# Reading a minibinder interface through its mutants

The target is a MobA-like NTP transferase domain-containing protein from a marine sediment metagenome.

Target sequence: MAFILDDYDIILNQNVHSPILGLYSTFKELKKLSYQKVFVFSCDNPLFSYEVIDYMIKECGQYDCYMPKWNNGFREPLFAIYPVEKAYKTSLRNLKQKQYKLTKIIGEDWTVKYVSIEQNIKNFDPNLLSFKNINKPGDIKTLEFVSDKNL

Starting binder: DEEFEELVELAKERAEELAEYLRSRRNDDDERPPRAFMAEVEVRDEDGVVRGAFLAIVLPKNGSQ

Here is the predicted structure of the unmutated complex.
């Protein structure tokens, strides 16, 4: 099922270069459907490992958010579990404030669990194909800037 | 662009397979079953419109598995 972006991307703008609009729209629609948790991933990572995702779902438990983290501190906000209603609220707030960094969707009062990519995920995905970008040059590179380097 | 649409369709197929895999590991009467959704987004820049796609797997209410 595909979601149609609402008028906010027109109002917020011609200068928005962030997938936060896609995340916001996803959380909004899933909230309408009364889902409580969602695993989000990008079509740029089509080689994702079912075993990694199953592991993350099992390990998330009652945490609000569960997110992979690299040794250098970078996080993977587009391969992560989010609390639908809380993330809807923070993504909407951030859009209104023109804060487009995806990791800033994480609220200060959330319970967040990080999983080490190099120490834990690699056991299930030795070649880390879940994080390998497969995309076309040019028009779809907006997904590449969602890495945590914007912290 | 035809290569972007092919990438999206591949990712969608794999996400549906993942959702079915997750469903097969669960009791039918426990929770709402995992489902795959796709969200498409248009991102505007100074020179035009760039499209992206996201995939979402919804999780059981209690997180039980």
């Amino acid at each position: 099922m595909a979601f149609i972006l609402d008028d906010y991307d027109i109002i917020l703008n011609q200068n928005v270069h962030s997938p936060i609009l896609g995340l916001y729209s996803t959380f909004k629609e899933l909230k309408k459907l009364s889902y409580q948790k969602v695993f989000v991933f990008s079509c740029d990572n089509p080689l994702f490992s079912y075993e990694v995702i199953d592991y993350m779902i099992k390990e998330c438990g009652q945490y609000d958010c569960y997110m992979p983290k690299w040794n250098n501190g970078f996080r993977e906000p587009l391969f992560a579990i989010y609390p639908v209603e809380k993330a809807y609220k923070t993504s909407l707030r951030n859009l209104k404030q023109k804060q487009y960094k995806l990791t800033k969707i994480i609220g200060e009062d959330w319970t967040v669990k990080y999983v080490s990519i190099e120490q834990n995920i690699k056991n299930f995905d030795p070649n880390l194909l879940s994080f390998k970008n497969i995309n076309k040059p040019g028009d779809i590179k907006t997904l590449e800037f969602v890495s945590d380097k914007n912290l | 662009d035809e290569e972007f649409e092919e990438l999206v369709e591949l990712a969608k197929e794999r996400a549906e397979e993942l959702a079915e895999y997750l469903r097969s590991r669960r009791n039918d009467d426990d929770e709402r079953p995992p489902r795959a959704f796709m969200a498409e987004v248009e991102v505007r820049d100074e020179d035009g419109v760039v499209r992206g796609a996201f995939l979402a797997i919804v999780l059981p209410k209690n997180g039980s598995q």

All structures and binding effects here are computed predictions, not measurements.

## 1. What does proline do at the binder's N-terminus?

D1→P leaves predicted binding about the same. Neither residue makes lasting contact with the target, which may explain the indifference. The starting design remains the reference.

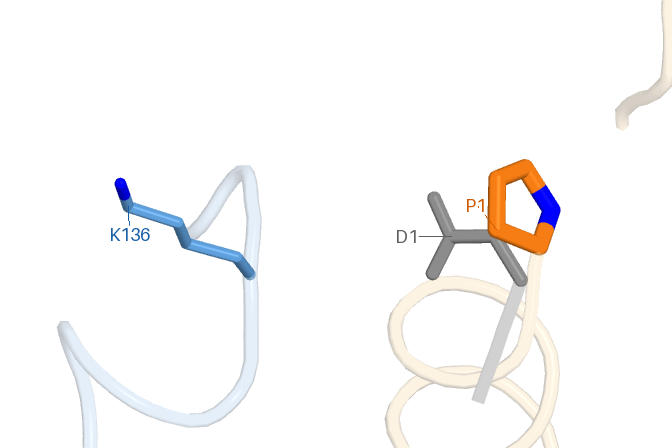
D1→P near target K136, with the old side chain gray, the new one orange and target residues blue. Only one of the repeated predictions is pictured each time, with dashes for its possible hydrogen bonds; the text goes by what most predictions agree on, which may be fewer bonds.

## 2. How do a tyrosine and two threonines fare?

E42→Y + D45→T + K61→T is predicted to be harmless but no improvement. The tyrosine reaches target D6, while the threonines keep their predecessors' contacts with target H17 and Q36. None is kept.

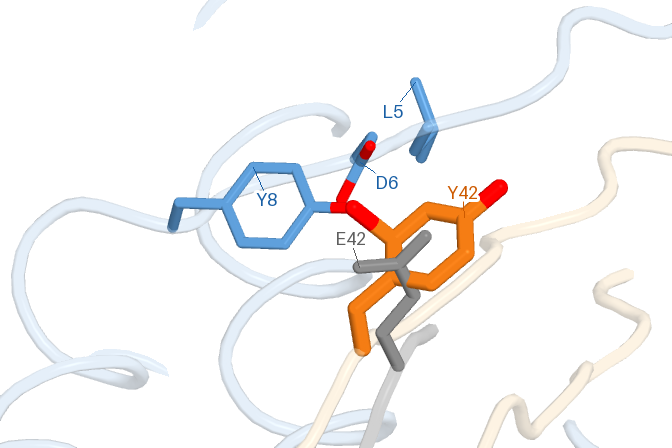
E42→Y with target L5, D6 and Y8.

## 3. What does a hydroxyl do in the first strand?

A39→T is predicted to boost binding. Alanine rests against target F3, whereas threonine hydrogen-bonds to target T26, a plausible source of the gain. Binder A36 also forms a backbone hydrogen bond with target A2. This mutant becomes the reference.

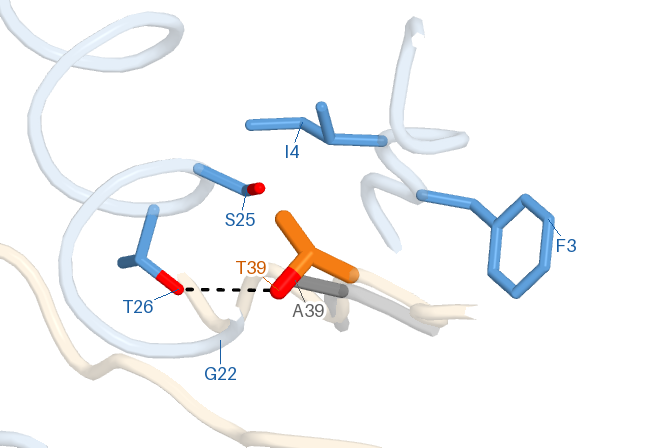
A39→T with target F3, G22, S25 and T26.

## 4. Can valine stand in for a helix leucine?

With L22→V, predicted affinity falls sharply. Leucine spans target D54 and I57, but valine reaches only I57, and binder A36 loses its backbone bond. Valine's shorter reach and weaker preference for helices may both contribute. Leucine stays.

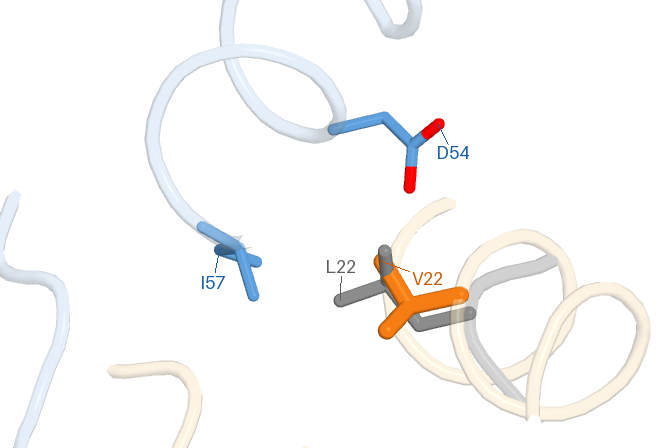
L22→V with target D54 and I57.

## 5. Are arginine and lysine interchangeable in the loop?

R26→K gives a poorer predicted binder and is dropped. Arginine forms a salt bridge with target D54, while lysine finds no stable partner. Charge alone seems insufficient, perhaps because arginine reaches farther and offers more hydrogen-bonding options.

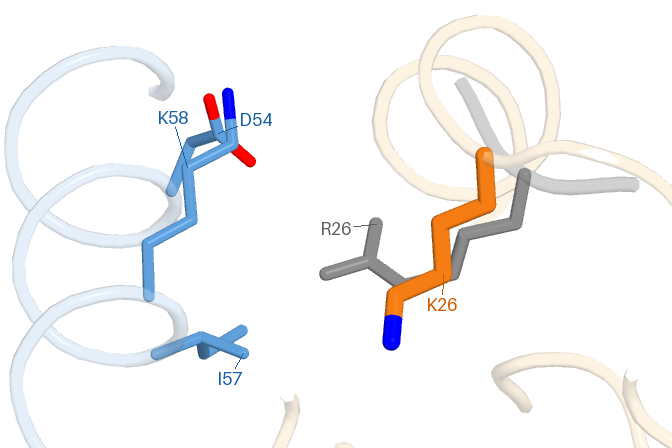
R26→K with target D54, I57 and K58.

## 6. How does an aromatic ring suit position 43?

V43→Y is predicted to stabilize the complex. Valine touches target V16, whereas tyrosine lies along target H17, S18 and P19. The broad ring probably covers this loop better. The mutant is the new reference.

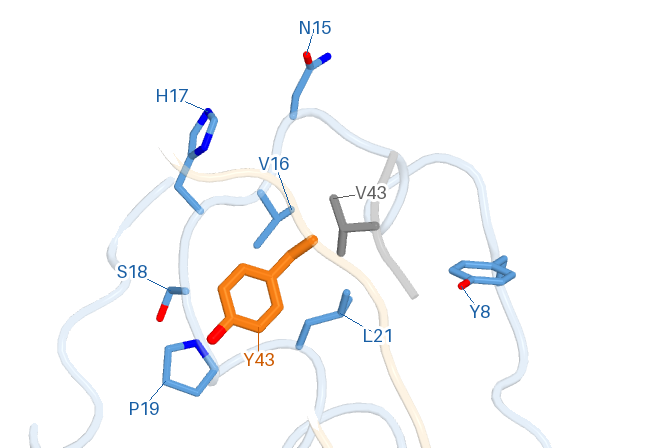
V43→Y with target V16, H17, S18 and P19.

## 7. What happens when a strand glutamate turns hydrophobic?

E40→L is predicted to diminish binding. Both side chains only graze the target around I4 and D6, so leucine probably finds little to bury itself against. Binder L55 also loses target C43, though the contacts offer no firm explanation. Glutamate stays.

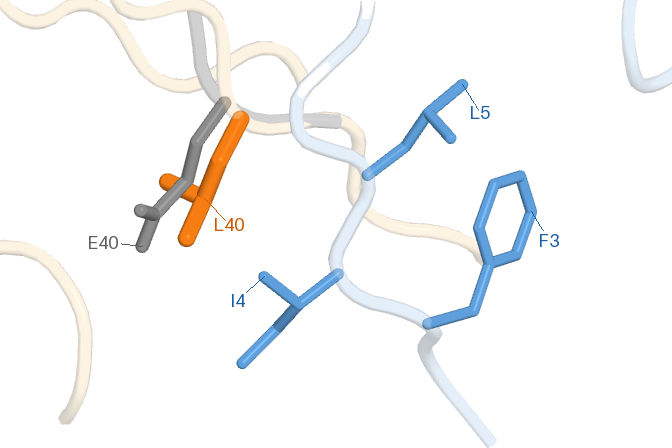
E40→L with target F3, I4 and L5.

## 8. What comes of changing both strands and a loop?

R44→F + L55→M + L59→H is predicted to be harmful. Phenylalanine touches target N15 and makes a backbone bond to V16 in place of H17. Methionine keeps target F41 but loses C43.

Histidine retains only target I57, giving up leucine's contacts with K37, V38 and I81 and its backbone bond to K37. That looks costly, but no substitution can be blamed individually. All are discarded.

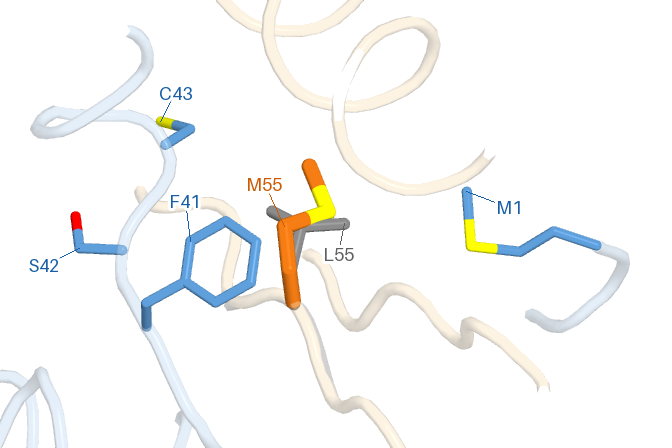
L55→M with target F41, S42 and C43.

## 9. What if position 39 returns to alanine?

Predicted affinity falls with T39→A. The hydrogen bond to target T26 disappears, and alanine hardly reaches that residue. This reversal supports the idea that the hydroxyl matters, so threonine stays.

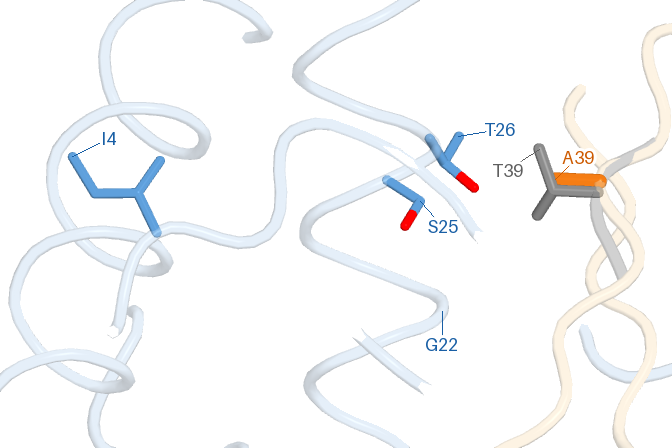
T39→A with target G22, S25 and T26.

## 10. How does phenylalanine compare with leucine at position 59?

L59→F makes little difference to predicted binding. The ring meets the same target residues, K37, V38, I57 and I81, and the backbone bond to K37 survives. The site apparently accepts extra bulk without rewarding it. The reference stands.

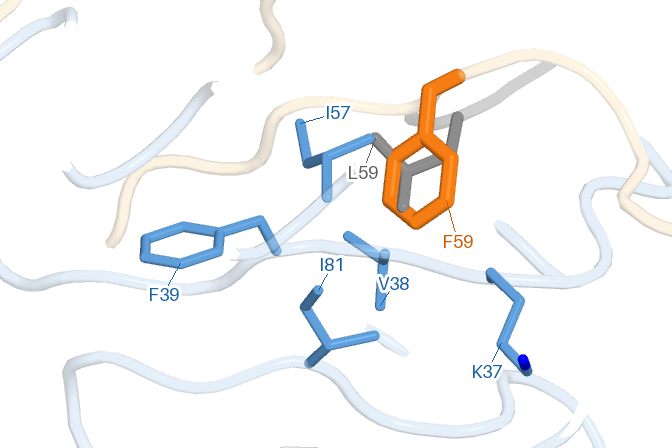
L59→F with target K37, V38, I57 and I81.

## 11. Can a small amide replace a strand phenylalanine?

F37→N is predicted to destabilize the complex. Phenylalanine nestles among target L30, L33 and Y35, but asparagine keeps only L30. Binder T39 also loses its hydrogen bond to target T26. This greasy patch seems to need a large nonpolar partner, and phenylalanine is retained.

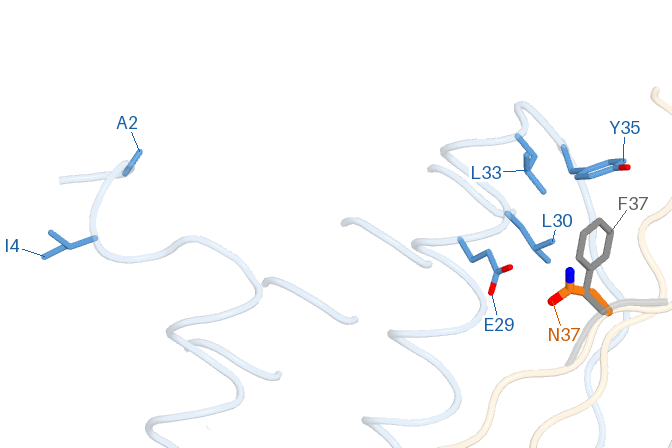
F37→N with target L30, L33 and Y35.

## 12. How do a new ring and two branched residues combine?

L10→F + V58→T + L59→I yields a better predicted binder. Phenylalanine keeps target P46 and I140 and adds L47. Threonine holds on to target Y35 but loses L30, while isoleucine preserves leucine's contacts. Binder R14 also gains a hydrogen bond to target Y50.

Fuller hydrophobic packing at position 10 is a tempting explanation, but the substitutions' separate effects are unknown. All three enter the reference.

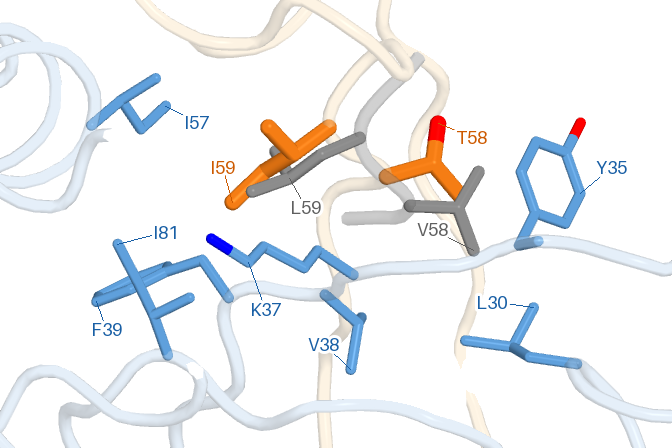
L59→I and V58→T with target L30, Y35, K37, V38, I57 and I81.

## 13. Are arginine and lysine interchangeable in the helix?

R25→K is predicted to be roughly neutral. Arginine's salt bridge with target D54 gives way to a glancing contact, and binder E16 picks up target M1. The bridge appears dispensable here, but with nothing gained overall, arginine stays.

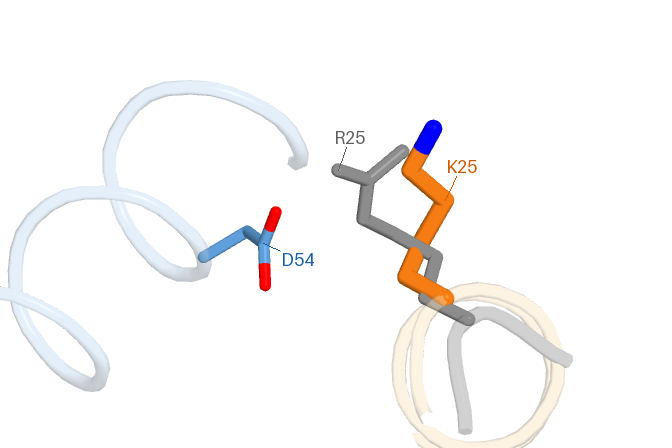
R25→K with target D54.

## 14. What does a bulky side chain do at position 11?

A11→F is predicted to diminish binding. Alanine touches just target C43, while phenylalanine also meets F41, S42, P46 and F48. However, binder L7 leaves target I134 for K136 and P137, binder R14 loses its bond to target Y50, and binder L55 loses target C43. The ring probably crowds a snug site, displacing its neighbors. Alanine is kept.

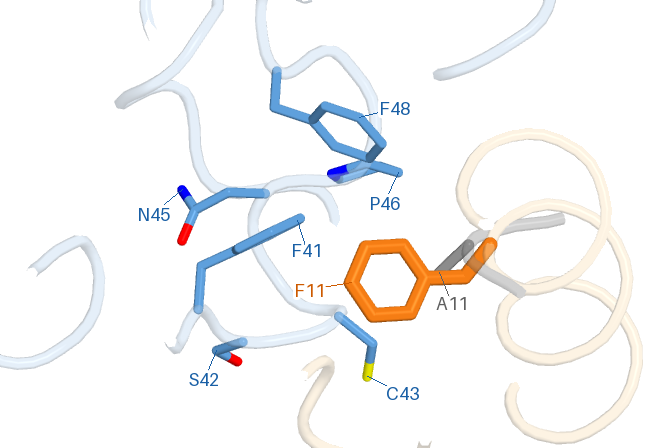
A11→F with target F41, S42, C43, P46 and F48.

## 15. What does lysine do in place of a strand glycine?

Predicted affinity barely moves with G52→K. Glycine has no lasting target contact, whereas lysine forms a salt bridge with target D44. Binder R14 meanwhile loses its bond to target Y50, so gains and losses may cancel. The reference is unchanged.

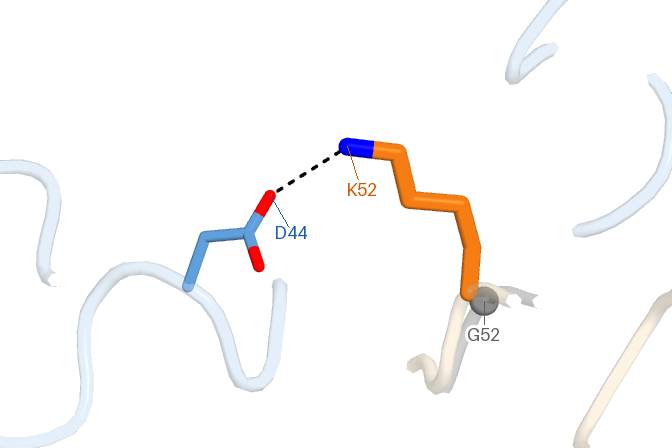
G52→K with target D44.

## 16. How do two earlier substitutions behave alongside a charge reversal?

A11→F + E16→R + E40→L is a far poorer predicted binder. Phenylalanine again meets the target patch around C43, position 16 makes no stable contact before or after, and leucine trades glutamate's contact with target I4 for a brush with L5, D6 and Y8.

The binder shifts: its L22 loses target I57, and its R32 loses hydrogen bonds to the backbone of target L33 and S34. A11→F and E40→L are each predicted to be harmful alone, so their costs may compound, while the share of E16→R is unknown. None is kept.

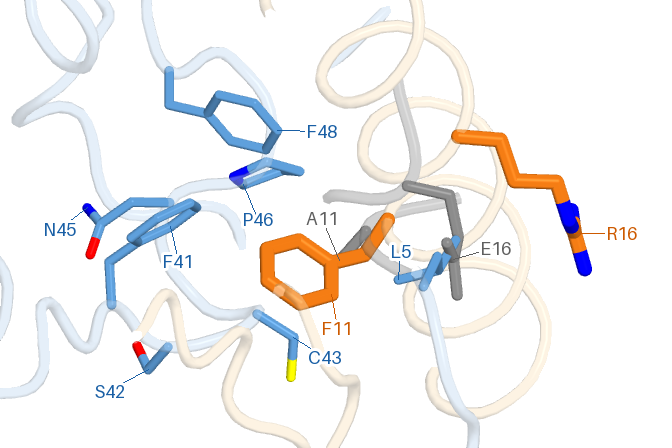
A11→F and E16→R with target F41, C43, P46 and F48.

## What this target wants

The best design is mutant 12, carrying L10→F + A39→T + V43→Y + V58→T + L59→I. It is a far better predicted binder than the start, with a confidently modelled interface.

Its sequence: DEEFEELVEFAKERAEELAEYLRSRRNDDDERPPRAFMTEVEYRDEDGVVRGAFLAITIPKNGSQ

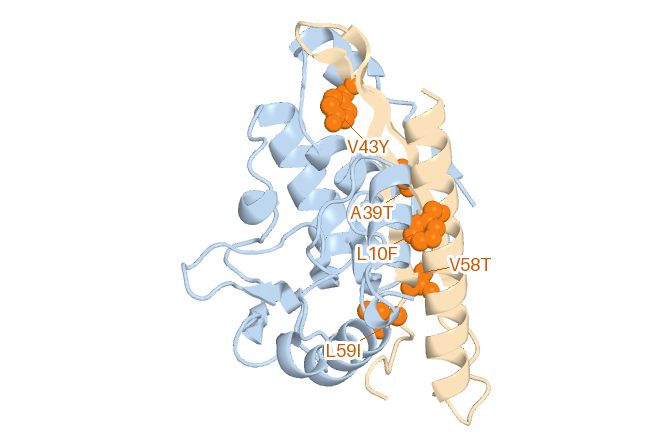
The whole final complex, with the target pale blue, the binder pale orange and side chains that differ from the start as orange spheres.

The predictions favor a binder strand that pairs with the target's backbone, here through binder positions 55, 57 and 59 to target F41, F39 and K37. Position 59 suits a sizeable hydrophobic residue. On the binder's other strand, they favor phenylalanine at 37 against target L30, L33 and Y35, threonine at 39 bonding to target T26, and tyrosine at 43 along the target's H17 loop.

In the binder's helix, the modelled interface uses hydrophobic residues at 7, 10 and 18, a small alanine at 11 and leucine's reach at 22. Binder R14 hydrogen-bonds to target Y50 and the backbone of P46 and F48. Arginine is preferred to lysine at loop position 26, although its salt bridge is not present in every model.

The predictions argue against bulk at binder position 11, valine at 22, a small polar residue at 37, alanine at 39 and leucine at 40. Extra contacts seem worthwhile only when the surrounding fit survives.